# Nanobody swaps against a UPF0223 family protein

The target is a UPF0223 family protein from Lactobacillaceae.

Target sequence: MKPNYQYPLFEEWNRDELVKVFKLYQLVEDAYELNSGTNCQSLLAAYNDFKKIIPAKGEQRTLEREFEHNSGYNIFKCVKAAQNSNRKMFKMNK

Starting nanobody: QVQLQESGGGLVQAGGSLRLSCAASGRTDSVNVMGWFRQAPGKEREFVAAVSWSGGITYYADSVKGRFTISRDNAKNTVFLQMNSLKPEDTAVYYCAGFDVLLYDPSRDDNLYWGKGTQVTVSS

This is the structural model for those sequences.
């Protein structure tokens, strides 16, 4: 039986896993909202932790879509920008 | 360093509503996610809802989605949980939580703050 990867994933995550996912979400939010932007290495490291917690790519995409629906921020584009940046800090456009 | 004070718990009939409040004080400028967990007798503490402080982005456990609404008042450092259509299964102690998710270290249990809890009892 496959796990339900939407909101049941929050209920199955221990405290540390939950906080690591929130860290990714906060770094993405900062990339869109802070004048200073977000730290490239921090965001990429948080995304790697997210992938370890949610190894199935279909589930990753579903959570990323739910986050975008809820927030308006695109995690995938943000990660791609961080991967392509040679700056310490970067910003996203709306 | 961060103190969290819950209020608004009580006894309510099934189908009823309650509104919980959690006021944060102390060194609150580093708390970037706040939310609610709950613990029923004999069960582990479980996630209910959270809100990001700066962006106001909300997250819900599946069991409460559509019935509970989390909100915040940044000027008062306060989060609220509006609980509608309450069920006996919602009976629990509700804990406010605050996180510095950027600095949280699970090995040290730092940058995670809990309130003392408020009892919610839903009678059938």
């Amino acid at each position: 039986m496959k796990p339900n990867y939407q909101y049941p994933l929050f209920e199955e995550w221990n405290r540390d896993e939950l906080v690591k996912v929130f860290k990714l979400y906060q770094l993405v939010e900062d990339a869109y909202e802070l004048n200073s932007g977000t730290n490239c290495q921090s965001l990429l490291a948080a995304y790697n932790d997210f992938k370890k917690i949610i190894p199935a790519k279909g589930e990753q995409r579903t959570l990323e879509r739910e986050f975008e629906h809820n927030s308006g921020y695109n995690i995938f584009k943000c990660v791609k920008a961080a991967q392509n940046s040679n700056r310490k800090m970067f910003k996203m456009n709306k | 360093q961060v103190q969290l004070q819950e209020s608004g718990g009580g006894l309510v009939q099934a189908g009823g509503s309650l509104r919980l409040s959690c006021a944060a004080s102390g060194r609150t400028d580093s708390v970037n996610v706040m939310g609610w967990f709950r613990q029923a007798p004999g069960k582990e503490r479980e996630f209910v809802a959270a809100v990001s402080w700066s962006g106001g982005i909300t997250y819900y456990a599946d069991s409460v989605k559509g019935r509970f609404t989390i909100s915040r008042d940044n000027a008062k450092n306060t989060v609220f949980l509006q609980m509608n259509s309450l069920k006996p299964e919602d009976t629990a102690v509700y804990y406010c939580a605050g996180f510095d998710v950027l600095l949280y270290d699970p090995s040290r249990d730092d940058n995670l703050y809990w309130g003392k809890g408020t009892q919610v009892t839903v009678s059938s």

The site runs along a helix from target R15 to D30 and takes in neighboring loop residues. The binder's CDR3 lies along target R15 to L27, its CDR2 meets target E29, and its V33, F47 and Y59 surround target F22. Numbering is sequential along each chain, with no antibody scheme.

All structures and outcomes here are computed, not measured. Every swap is in the binder, and each variant is compared with the baseline, the best design so far.

## V33H/L102Q/P106R

With V33H/L102Q/P106R, predicted binding is much weaker. No reliable pose emerges. In the baseline, V33 touches target F22, L102 lies against target Q26 and L27, and P106 meets target D16. Making these nonpolar contacts polar or charged may cost packing.

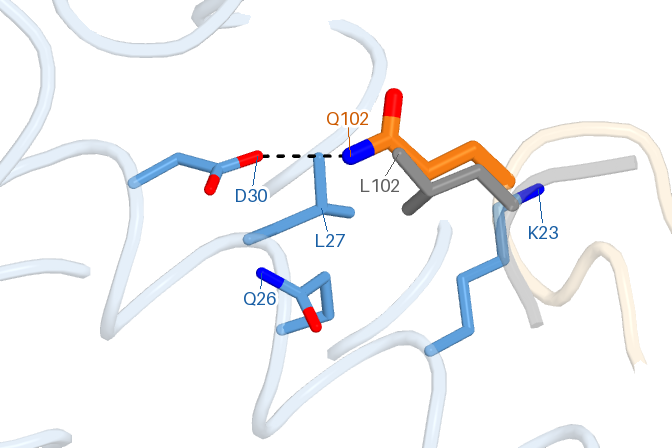
L102Q beside target K23, Q26, L27 and D30, with the old side chain gray, the new one orange and the target's residues blue. Each close-up shows one of several predicted models, with close polar atoms joined by dashes; the discussion ignores those that don't recur across predictions.

## S54G/Y59F/Y104F

S54G/Y59F/Y104F sends predicted binding sharply downward. Each swap removes a hydroxyl, and the complex cannot be placed with confidence. Baseline S54 hydrogen-bonds to target E29, and Y104 to target R15 and D16, while Y59 nestles among target F10, F22, Y25 and F67. Lost hydrogen bonding is a plausible cause.

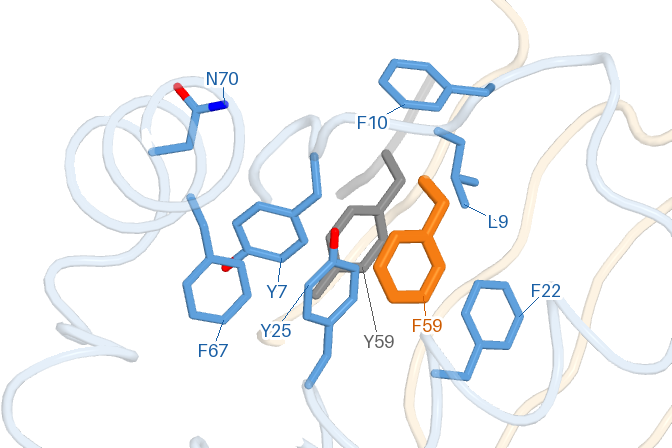
Y59F with target Y7, L9, F10, F22, Y25, F67 and N70.

## N32Y/S52R/G55R

One would expect N32Y/S52R/G55R to bind far more weakly than the baseline. Its pose is uncertain. N32 only grazes target Q26, while S52 and the G55 backbone hydrogen-bond to target E29. Arginines complement that acid in charge but may be too bulky here.

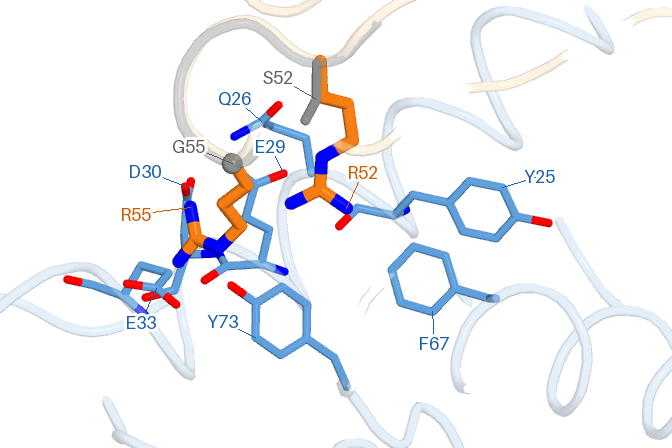
G55R and S52R, overlaid on the earlier pose, near target Q26, E29, D30 and E33.

## F99M/L103R/P106S

With F99M/L103R/P106S, the binder is predicted to bind more readily, and this becomes the baseline. Flexible M99 reaches target F22, where F99 touched V19. S106 keeps proline's contact with target D16 and adds a hydrogen bond. Position 103 has no steady contact either way. Both new interactions could help, but neither is isolated.

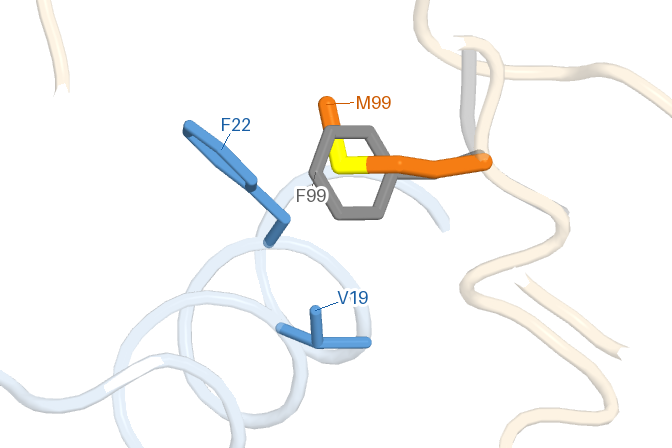
F99M with target V19 and F22.

## S52Q/I57A

For S52Q/I57A, predicted binding falls steeply. The swaps lengthen a hydrogen-bonding partner of target E29 and trim the side chain resting on target S71 and Y73. Without a dependable pose, the cause stays open.

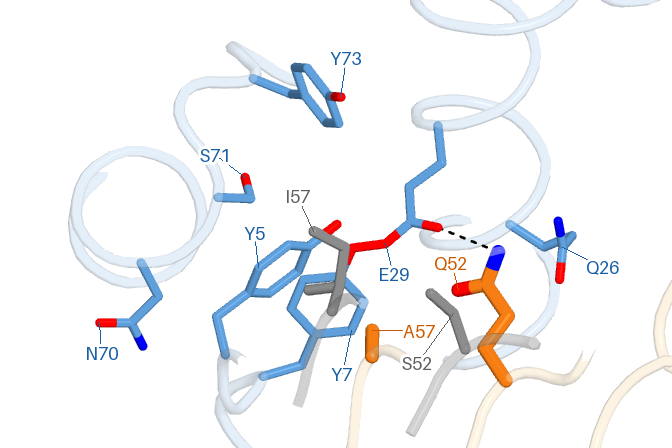
I57A and S52Q with target Y5, Y7, Q26, E29, N70, S71 and Y73.

## G55V/T58A/S106P

G55V/T58A/S106P is expected to bind more weakly than the baseline. V55 replaces a backbone hydrogen bond to target E29 with nonpolar contact. A58 only brushes target N70, losing T58's backbone hydrogen bond, and P106 cannot donate one to target D16. These polar losses may add up, and M99 also leaves target F22.

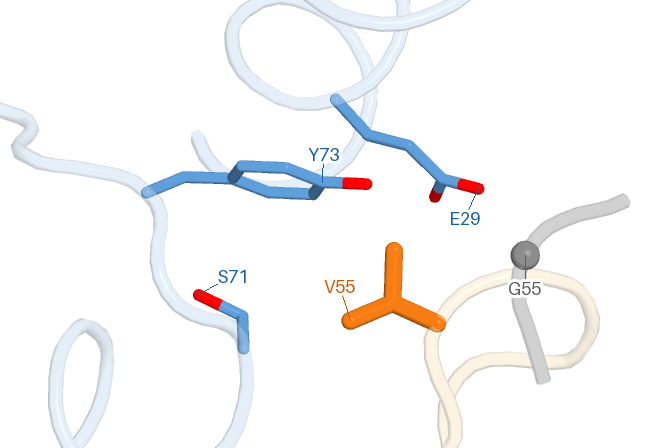
G55V with target E29, S71 and Y73.

## G55R/Y104F/L112M

With G55R/Y104F/L112M, modelled binding is far weaker. R55 gives up the backbone hydrogen bond to target E29 but forms a salt bridge with target E33 and a hydrogen bond to Y73. F104 adds contact with target K20, and M112 with V19. Elsewhere, binder A61 and S63 release target E11. That may offset the gains, though the contacts do not clearly explain so large a drop.

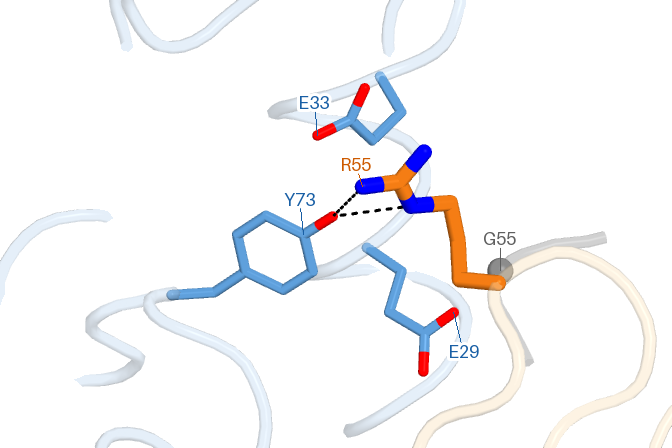
G55R with target E29, E33 and Y73.

## S52Q/G55S

S52Q/G55S moves predicted binding upward and is carried forward. Q52 preserves the hydrogen bond to target E29, while S55 both bonds to and presses against that residue. Neutral donors seem to suit this carboxylate. Binder N32 settles against target Q26 and the D62 backbone bonds to target E11, although M99 loses target F22. The earlier drop with S52Q therefore appears to depend on context.

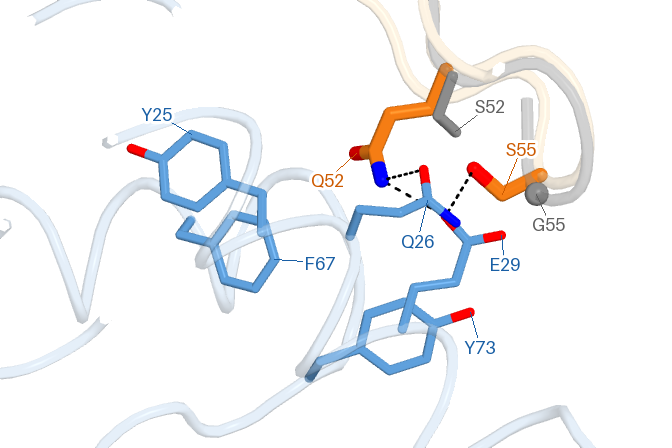
S52Q and G55S with target Y25, Q26, E29, F67 and Y73.

## N32E/Y59A/S106G

One would expect N32E/Y59A/S106G to bind much less tightly. No pose is convincing. Y59A removes the ring that fits among target F10, F22, Y25 and F67, probably the largest packing loss. N32E also puts a charge beside target Q26, while S106G removes only a glancing contact with target D16.

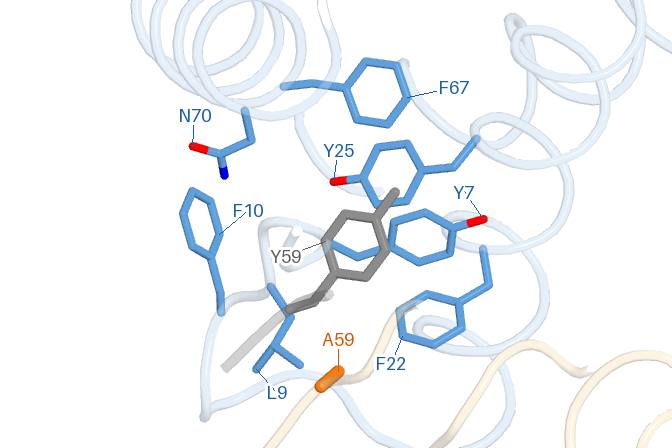
Y59A with target Y7, L9, F10, F22, Y25, F67 and N70.

## I57V/Y59A/L102Q

With I57V/Y59A/L102Q, predicted binding is much weaker. V57 moves from target S71 and Y73 to Y25, F67 and N70. A59 touches only target W13 and F22, and binder F47 loses target F10 and F22. Q102 retains leucine's partners. The rearrangement suggests that alanine cannot fill the tyrosine's space.

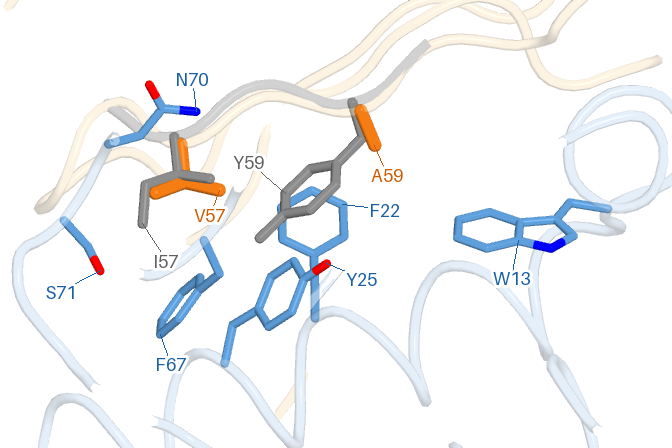
I57V and Y59A, with the old binder overlaid on the new pose, near target W13, F22, Y25 and F67.

## G56A/I57A/R108T

G56A/I57A/R108T raises predicted binding and becomes the baseline. The pose shifts: A57 meets target Y7, whereas I57 lay on S71 and Y73. Binder F47 trades target F10 for L9, F37 trades target L18 for R15, and S54 gains a hydrogen bond to target Q26. Positions 56 and 108 stay without steady contacts. The smaller residue at 57 may permit this seating, but its earlier showing with S52Q suggests that its neighbors matter too.

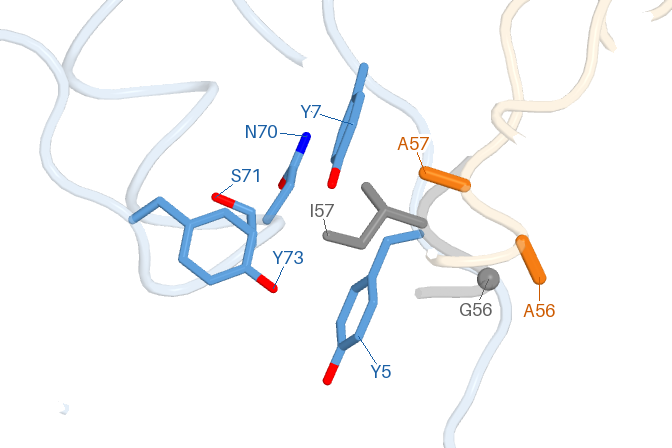
I57A and G56A with target Y5, Y7, N70, S71 and Y73.

## S55G/A57I/S106P

S55G/A57I/S106P is expected to bind far more weakly than the baseline. All three swaps restore starting residues. G55 loses serine's hydrogen bonds to target Y7 and E29, I57 sits on target F67 instead of Y7, and P106 scarcely reaches target D16. Binder S54 also loses target Q26. The shifted pose seems to rely on these CDR2 contacts.

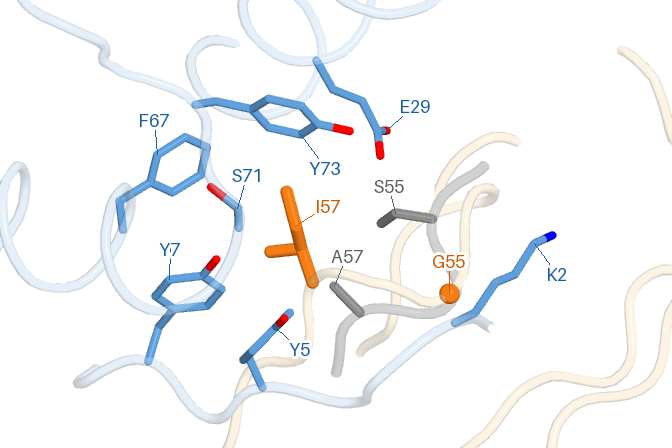
A57I and S55G with target Y5, Y7, E29 and F67.

## V33L/M99D/L102T

With V33L/M99D/L102T, predicted binding is far weaker. The pose is unresolved. Baseline V33 and M99 both touch target F22, so leucine could crowd that ring and aspartate could bury a charge against it. Threonine offers target Q26 and L27 less surface than L102.

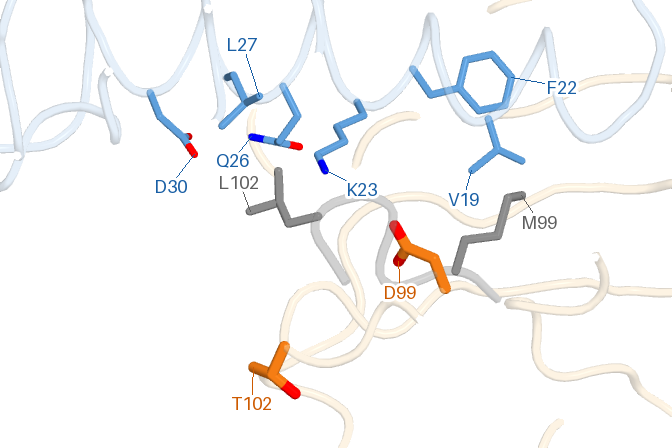
L102T and M99D, overlaid on the earlier pose, near target V19, F22, Q26 and L27.

## N32H/S54E/L102Y

For N32H/S54E/L102Y, modelled binding drops sharply. No trustworthy pose is found. S54E replaces a hydrogen-bonding partner of target Q26 and E29 with an acid that may repel E29. The other swaps bring rings near target Q26, which N32 skims and L102 covers.

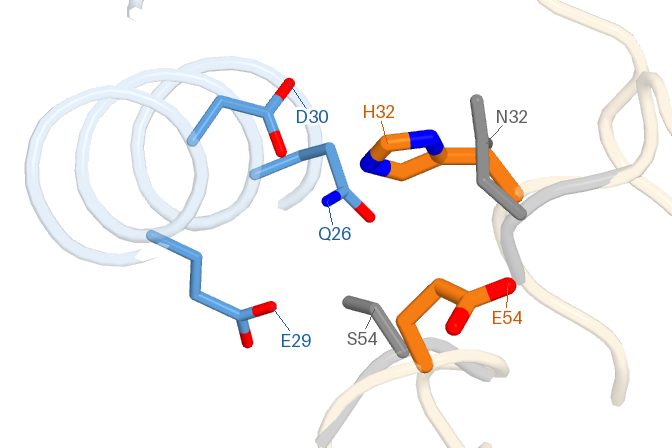
S54E and N32H, overlaid on the earlier pose, near target Q26, E29 and D30.

## Q52H/S55D/L102I

One would expect Q52H/S55D/L102I to bind much less tightly. Its placement is unreliable. Aspartate cannot stand in for S55 as a donor to target E29 and may repel it. Histidine may miss Q52's hydrogen bond to target Q26, and isoleucine changes the shape presented to target L27.

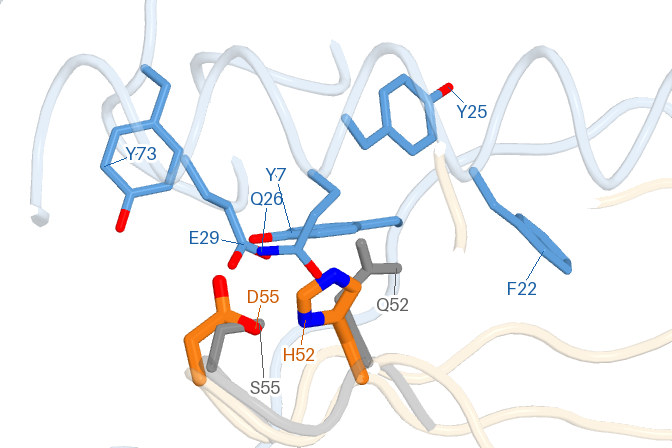
Q52H and S55D, overlaid on the earlier pose, near target Y7, Q26 and E29.

## Q52E/Y59W

With Q52E/Y59W, predicted binding is much weaker. Again the pose is uncertain. Glutamate replaces the amide that bonds to target Q26 with a charge near E29. Tryptophan may overfill the space Y59 occupies among target Y7, L9, F22 and Y25.

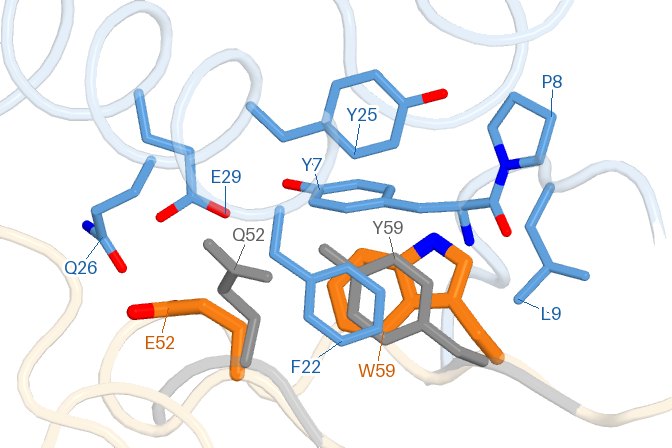
Y59W and Q52E, overlaid on the earlier pose, near target Y7, L9, F22, Y25, Q26 and E29.

## S52Q/G55S/G56A/I57A/F99M/L103R/P106S/R108T

The best design carries these swaps. It is predicted to bind far better than the start, with a confidently modelled interface.

Final sequence: QVQLQESGGGLVQAGGSLRLSCAASGRTDSVNVMGWFRQAPGKEREFVAAVQWSSAATYYADSVKGRFTISRDNAKNTVFLQMNSLKPEDTAVYYCAGMDVLRYDSSTDDNLYWGKGTQVTVSS

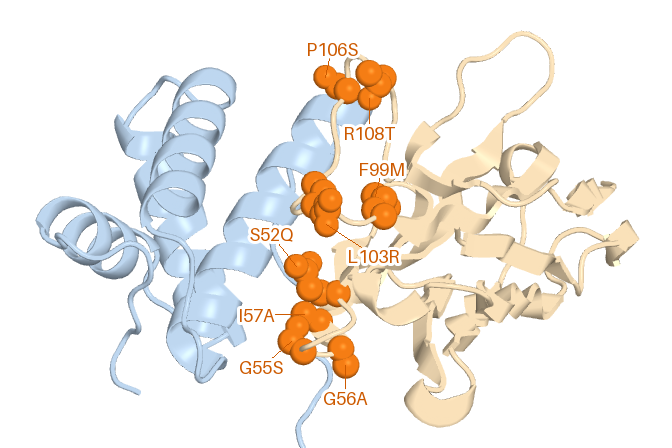
The whole final complex, target pale blue and binder pale orange, with side chains that differ from the start as orange spheres.

## What this target wants

The predictions favor hydrophobic cover for target F22, supplied by binder V33, F47, Y59, M99 and V101, with L102 against target Q26 and L27. In CDR2 they favor neutral hydrogen-bonding side chains, Q52, S54 and S55, facing target Q26, E29 and Y7. Small A57, following A56, accompanies a pose in which the T58 backbone pairs with target Y5 and Y7. In CDR3, Y104 and S106 meet target D16, while D109 forms a salt bridge with target R15.

The predictions disfavor acids at binder 52, 54, 55 or 99, arginine at 52 or 55, a return to proline at 106, and the replacements tried for Y59, L102 and Y104. Every swap came with others, so these preferences are inferences. Binder D62 remains close to the like-charged target E11, and changing it is untested.